Q: The target is an SCP domain-containing protein from Capnocytophaga: MYKFFLTLILASGLMGGHQASNVFCQNRAVITQSKHLYDSEVRSLSLAQLQTIMIDYINSIRKKHKLPPYTIFDHPLAQEHSKYLFESGKDKELDWNDHFDAEGKSIFWRMKATKIRFKDVGENIVTVPPGATVRQLVDAWMESTMGHREALLSTEYKQVIIGHHPGSNNVVLDLVTLDDEK

The starting nanobody, numbered sequentially like the target, is: DVQLVESGGGLVQPGGSLRLSCAASGFTVSSYDMSWFRQAPGKEREFIGAILWRGGTTYYAVSEKGRFTISRDNSKNTLYLQMNSLRPEDTAVYYCAALYADYSGSYTRYTLYWGQGTLVTVSS

This is the structural model for those sequences.
């Protein structure tokens, strides 16, 4: 499964980098606006574009599973962690250590440090190979047997924070339920 | 069967010191982030500090820095809160909590597991 998926990602990236006009012409009759948006290369997007496209694709999957949509919580927390992973070199190979910052804080303690009240928190991290699209990253989470799928299909969270430091090898998805009692 | 049992609360005079204990069973305290919270009457539960399992680093709320010290004794599977220079406003129920997380890959979900609490009263 990984072997074929990884090979397909690299081949798709090379074909996308080829930018042959016949590829765009062949897809013109099928491509409306939603399909090509999800096939946007992550590294070519601004953070705002990435957040918009990624949450829309995640929510399209959630709708198919009859789940309410996630909403964006606009906060730099995930962006800051993505930057840390890039600057420390940790994002070159995914493992569970990527959930901790320089002080050893998980997303739970990073949220506590903000003093924002919350009920639940979790975190997904994915490696961004060159040429990887938003669709490919989200689909990799959905194909995972390591809890990433359960995070995207969860009933425990309501908001997401999406981060990607420019030039980094990672996307950080924080999943939260804010405690909105004021 | 996971359990956290706080002890060592009681009545203490202003300026005094008190050490709270949190005995854990069903898990190893050195394998989890452990923390202390408190709840004064009519107030929200307030974070005091934590000791992180990665590296054993301690982290405190700014307001409590210098007066309170978190430590653990792995041989007794027990978390401690040393409180010095106590004030009447430190009167609260004190809770320990373990941060549960499933680190199976690049996704984690975090849940606090709470003890029952121990009452600390600071009064003349």
């Amino acid at each position: 499964m990984y072997k074929f998926f990884l090979t397909l990602i690299l081949a798709s990236g090379l074909m996308g980098g080829h930018q042959a006009s016949n590829v765009f012409c062949q897809n013109r009759a099928v491509i409306t606006q939603s399909k090509h948006l999800y096939d946007s290369e992550v590294r070519s997007l601004s953070l705002a574009q990435l957040q918009t496209i990624m949450i829309d694709y995640i929510n399209s999957i959630r709708k198919k599973h009859k789940l309410p949509p996630y909403t964006i919580f606009d906060h730099p927390l995930a962006q800051e962690h993505s930057k840390y992973l890039f600057e420390s070199g940790k994002d070159k190979e995914l493992d569970w250590n990527d959930h901790f910052d320089a002080e050893g804080k998980s997303i739970f303690w990073r949220m506590k440090a903000t003093k924002i009240r919350f009920k639940d928190v979790g975190e997904n991290i994915v490696t961004v190979p060159p040429g990887a699209t938003v669709r490919q990253l989200v689909d990799a989470w959905m194909e995972s047997t390591m809890g990433h799928r359960e995070a995207l299909l969860s009933t425990e969270y309501k908001q997401v924070i999406i981060g990607h430091h420019p030039g980094s090898n990672n996307v950080v998805l924080d999943l939260v339920t804010l405690d909105d009692e004021k | 069967d996971v359990q956290l049992v706080e002890s060592g609360g009681g009545l203490v005079q202003p300026g005094g010191s008190l050490r709270l204990s949190c005995a854990a069973s069903g898990f190893t305290v050195s394998s989890y982030d452990m923390s202390w919270f408190r709840q004064a009457p009519g107030k929200e539960r307030e974070f005091i500090g934590a000791i992180l399992w990665r590296g054993g680093t301690t982290y405190y709320a700014v307001s409590e820095k210098g007066r309170f010290t978190i430590s653990r004794d792995n041989s007794k599977n027990t978390l401690y809160l040393q409180m010095n220079s106590l004030r009447p406003e430190d009167t609260a129920v004190y809770y320990c909590a373990a941060l549960y997380a499933d680190y199976s890959g690049s996704y984690t979900r975090y849940t606090l597991y709470w003890g029952q609490g121990t009452l600390v009263t600071v009064s003349s």

A: Every structure and outcome here reflects how a prediction model sees the interface, and none is a laboratory measurement.

Q: What does S106->G do in the binder's CDR3?

A: The starting design has no reliable placement on the target, so the serine has no clear partners. The modelled interface stays about the same. Placement remains uncertain with glycine, and the starting design stays as the reference, the best so far, on which each round builds.

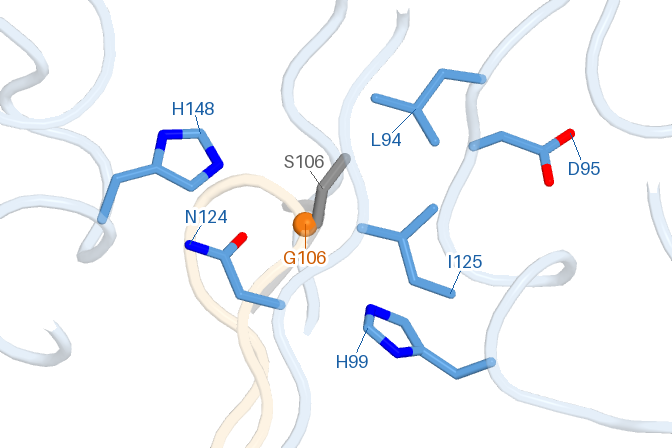
S106->G near target H99, I125 and H148, with the old side chain gray, the new one orange and target residues blue. The close-ups each come from a single predicted structure, whose polar contacts are dashed; some don't hold up in repeat predictions, and the text doesn't count them.

Q: And R109->Q, in the same loop?

A: The arginine's partners are equally unclear. With glutamine the modelled interface deteriorates, but neither version docks convincingly, so contacts cannot explain why.

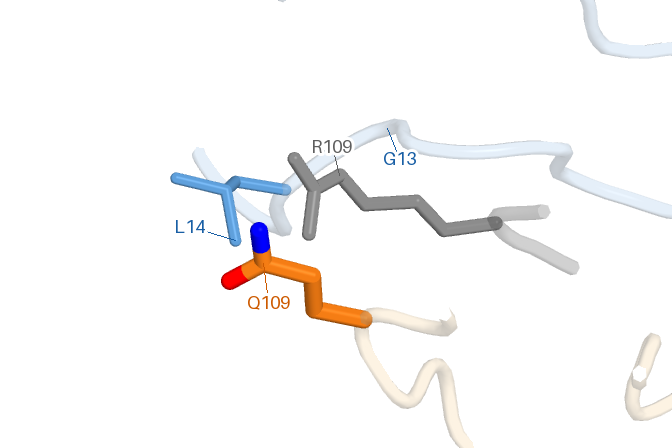
R109->Q near target G13 and L14, with the old binder laid onto the new pose.

Q: What about S104->V, also in CDR3?

A: This serine has no dependable contacts either, and the modelled interface holds level. Valine leaves the pose unresolved and is not kept.

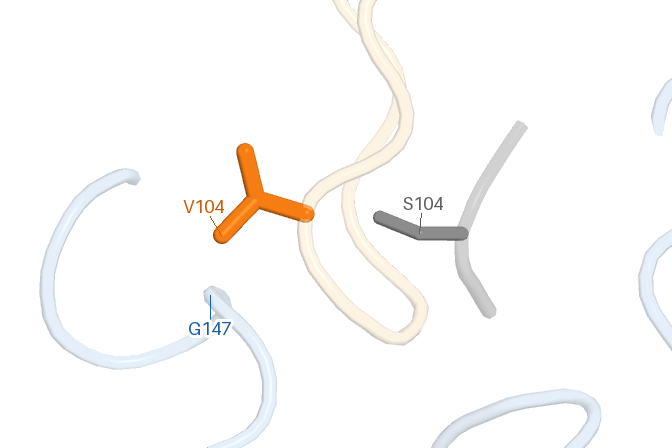
S104->V near target G147, with the old binder laid onto the new pose.

Q: How does G55->L in CDR2 fare?

A: The glycine has no assignable partners. The modelled interface improves, and this becomes the reference. Leucine rests against target E103 and G104, suggesting that its added surface helps settle the binder on that loop.

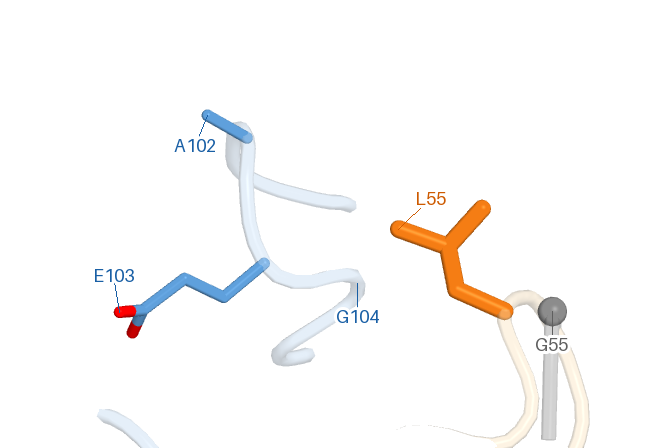
G55->L beside target A102, E103 and G104.

Q: What happens with Y103->R in CDR3?

A: The tyrosine lies against target F100. On its replacement the modelled interface deteriorates, and the pose becomes uncertain again. This reference may depend on the contact between the two aromatic rings.

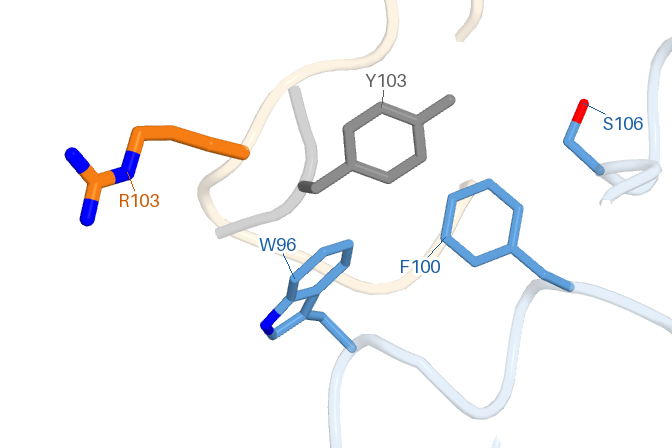
Y103->R near target W96 and F100, with the variant laid onto the earlier pose.

Q: And T108->V, further along CDR3?

A: The threonine touches target H99 and shares a backbone hydrogen bond with target E123. The modelled interface improves greatly, giving a new reference. Valine keeps both interactions and also fits against E123. Binder Y107 gains target L175, while binder Y103 shifts from target F100 to H99. Exchanging a hydroxyl for a methyl preserves the branched shape that suits strand pairing, and probably makes the side chain easier to bury.

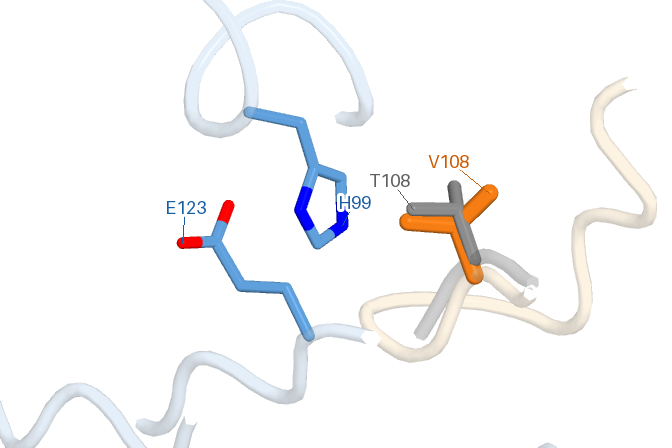
T108->V beside target H99 and E123.

Q: What does S106->D do in that loop?

A: The binder's serine now hydrogen-bonds with target H99, I125 and H148, partly through its backbone. The modelled interface is little changed. Aspartate keeps those partners and adds a backbone bond to target M146. Binder S104 gains a bond to target E150, but binder Y103 leaves H99. The changes may offset one another, and serine stays.

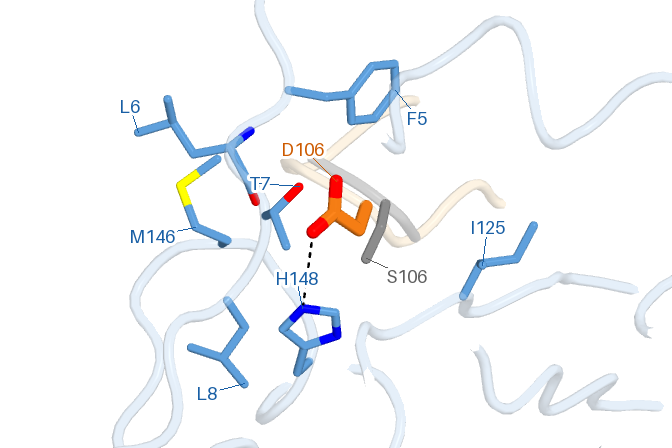
S106->D with target residues including I125, M146 and H148.

Q: How does S104->V fare on this reference?

A: The serine hydrogen-bonds to the backbone of target G147. Again the modelled interface holds steady. Valine leans on that glycine instead, apparently an even trade, and is not carried forward.

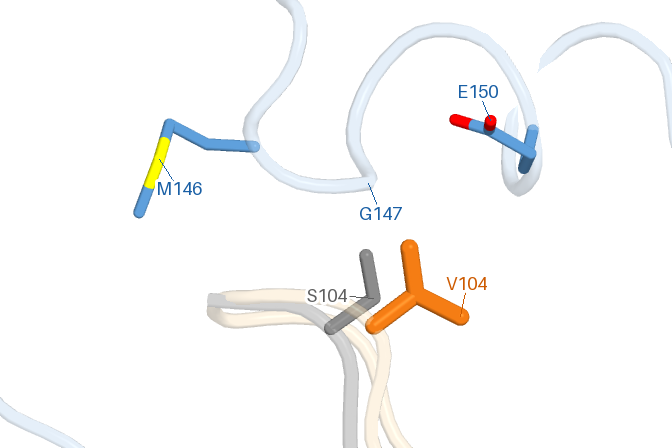
S104->V near target M146, G147 and E150.

Q: What about Y110->D in CDR3?

A: The tyrosine nestles among target S106, I107, F108 and V121, pairing backbones with V121. The modelled interface deteriorates sharply. No reliable pose remains, plausibly because a short, charged side chain cannot fill this largely hydrophobic site.

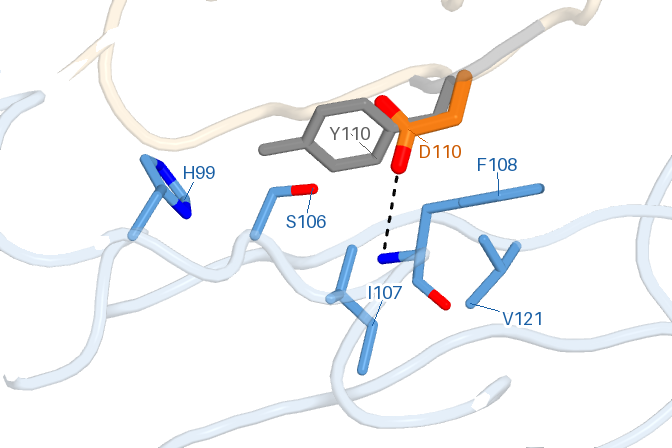
Y110->D near target S106, I107, F108 and V121.

Q: And R54->S in CDR2?

A: The arginine hydrogen-bonds to target N97 and lies along target F100, though close to the like charge of target K90. With serine, the modelled interface deteriorates greatly. Its only contact is a hydrogen bond to the backbone of target G104. Arginine's reach and packing seem to outweigh any repulsion.

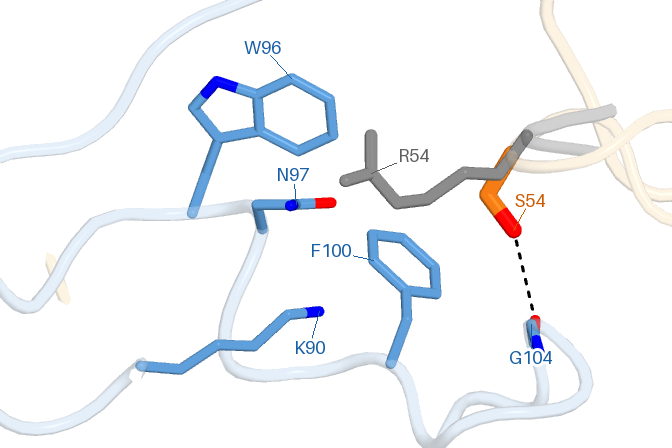
R54->S near target K90, N97, F100 and G104.

Q: What follows from Y107->R in CDR3?

A: The tyrosine contacts target N124, G147, A151, Y157 and L175, and hydrogen-bonds to Y157. Here the modelled interface deteriorates severely. Arginine retains only G147, binder Y103 loses target H99, and binder Y110 loses its backbone bond to target V121. The ring probably both fills this site and holds the surrounding loop in place.

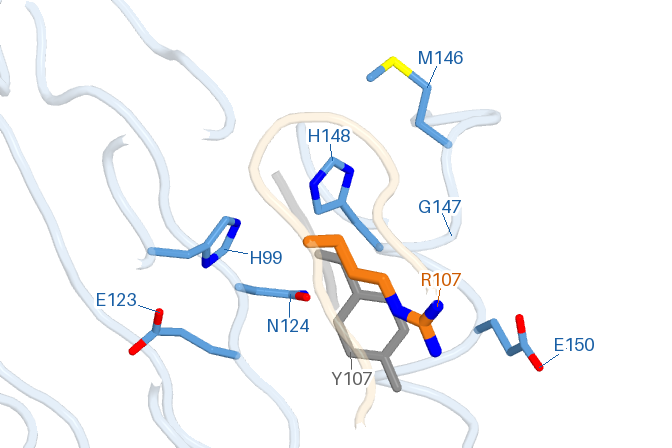
Y107->R with target residues including N124, G147 and E150.

Q: How about L112->I in CDR3?

A: The leucine sits against target F108. The modelled interface deteriorates steeply, leaving no trustworthy pose. Isoleucine is similarly hydrophobic but branches nearer the backbone, so shape is the likely issue.

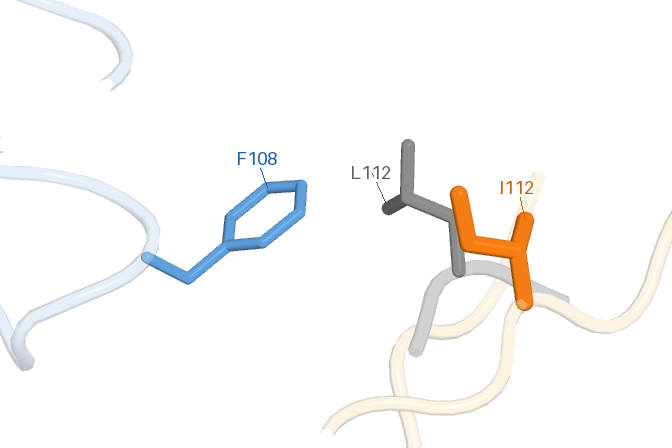
L112->I beside target F108.

Q: What does Y103->R do on the present reference?

A: The tyrosine now touches target H99. This time the modelled interface improves, and the variant becomes the reference. Arginine lies against target W96, which also gains binder A101 and V108 while losing binder W53. Arginine's flat, positive end may suit the tryptophan ring. Only T108->V separates this background from the earlier attempt, so the predicted benefit depends on that substitution.

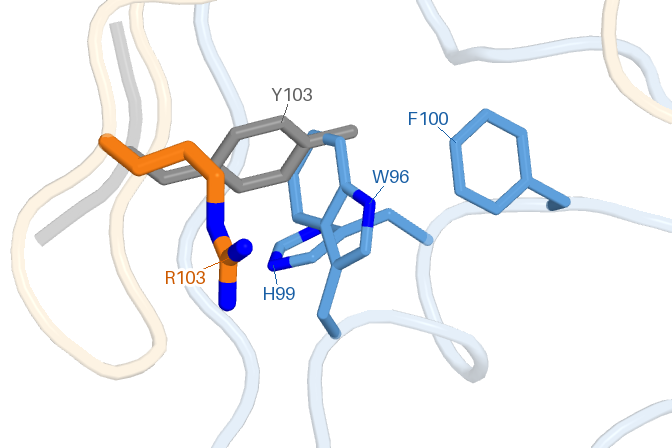
Y103->R near target W96, H99 and F100.

Q: And R109->Q on this reference?

A: The arginine now forms salt bridges with target D120 and E156. Without it, the modelled interface deteriorates drastically and the placement becomes unreliable. Neutral glutamine cannot make salt bridges, which likely explains the loss here.

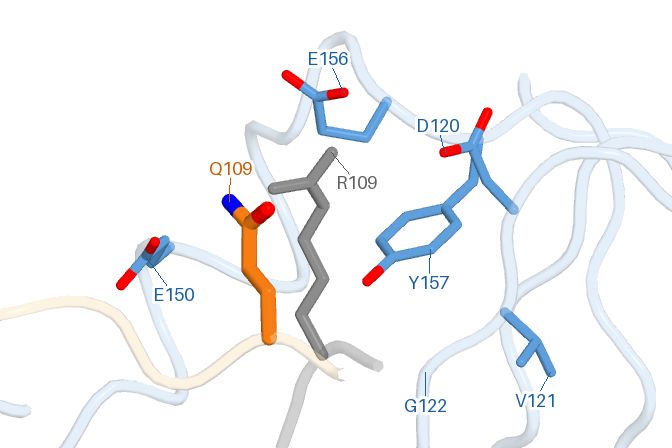
R109->Q near target D120 and E156, with the variant laid onto the earlier pose.

Q: What about T57->R in CDR2?

A: The threonine only grazes target E103. The modelled interface is essentially unchanged, so the reference stands. Arginine also just brushes E103, forming no salt bridge, while binder L55 loses target G104 and binder Y59 loses target W109. A nearby opposite charge seems insufficient at this peripheral position.

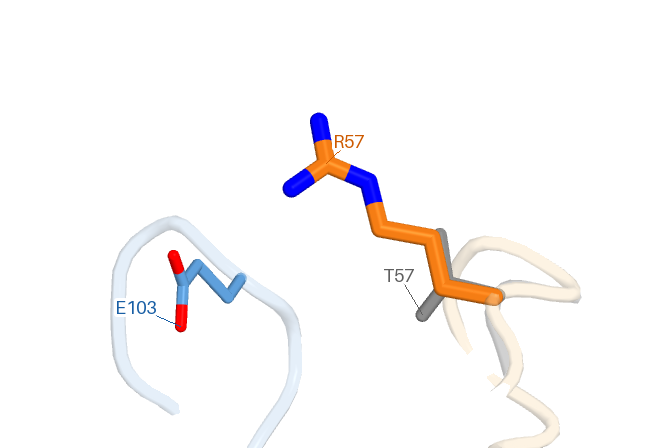
T57->R beside target E103.

Q: How does L99->D in CDR3 turn out?

A: The leucine presses against target F108 and W109. The modelled interface deteriorates heavily. The variant has no convincing pose, probably because burying a carboxylate against these rings is costly.

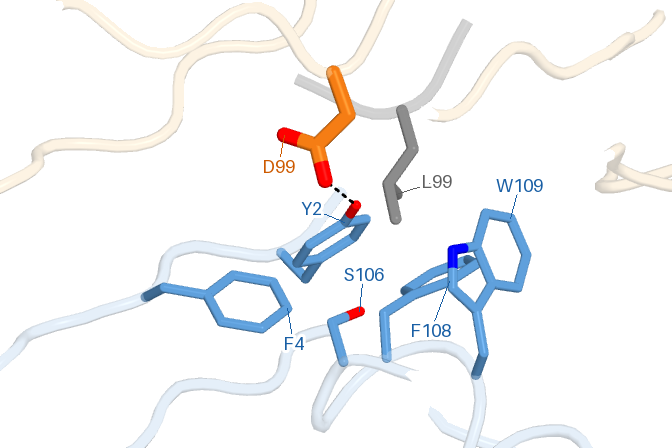
L99->D with target residues including F108 and W109.

Q: And R103->D in CDR3?

A: The arginine rests on target W96. With aspartate the modelled interface deteriorates, so arginine stays. The new residue merely skims target Y2. Binder A101 and V108 lose W96, and V108 also loses its packing against target E123. Binder W53 regains W96 and binder S104 pairs backbones with target G147, but these apparently cannot replace the CDR3 cluster around the tryptophan.

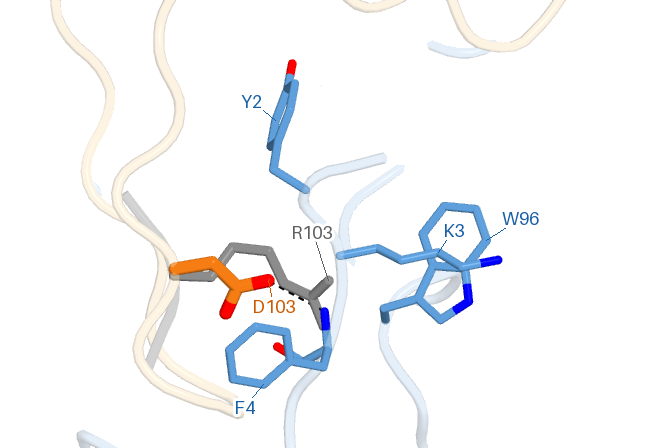
R103->D near target Y2, K3, F4 and W96.

Q: Which design is best overall?

A: It carries G55->L + Y103->R + T108->V: DVQLVESGGGLVQPGGSLRLSCAASGFTVSSYDMSWFRQAPGKEREFIGAILWRLGTTYYAVSEKGRFTISRDNSKNTLYLQMNSLRPEDTAVYYCAALYADRSGSYVRYTLYWGQGTLVTVSS

Its modelled interface improves greatly on the start, though the prediction is only moderately confident.

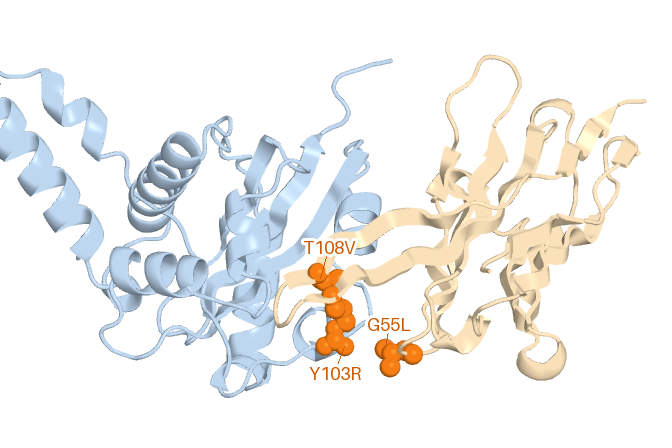
The whole final complex, with the target pale blue, the binder pale orange and side chains that differ from the start as orange spheres.

Q: What does this target want from a binder?

A: The predictions favor a CDR3 that runs along the target's strand, with binder S106, V108 and Y110 pairing backbones with target I125, E123 and V121. Along that binder stretch, they prefer valine to threonine at 108, tyrosines at 107 and 110 for broad packing, and arginine at 109 to meet target D120 and E156.

They also favor covering the target's aromatic residues. Binder L99 and L112 meet target F108, and L99 also meets target W109. Binder R103 suits target W96, provided binder V108 is present. In CDR2, the long R54 reaches target N97 and F100, and leucine is preferred to glycine at 55. Binder D33, F47, L52 and Y59 also surround target W109, though no round tests them.

The predictions argue against aspartate at binder positions 99, 103 and 110, arginine at 107, shortening R54 to serine, neutralizing R109, and even changing the branching of L112. The substitutions tried at binder positions 57, 104 and 106 are tolerated but bring no predicted gain.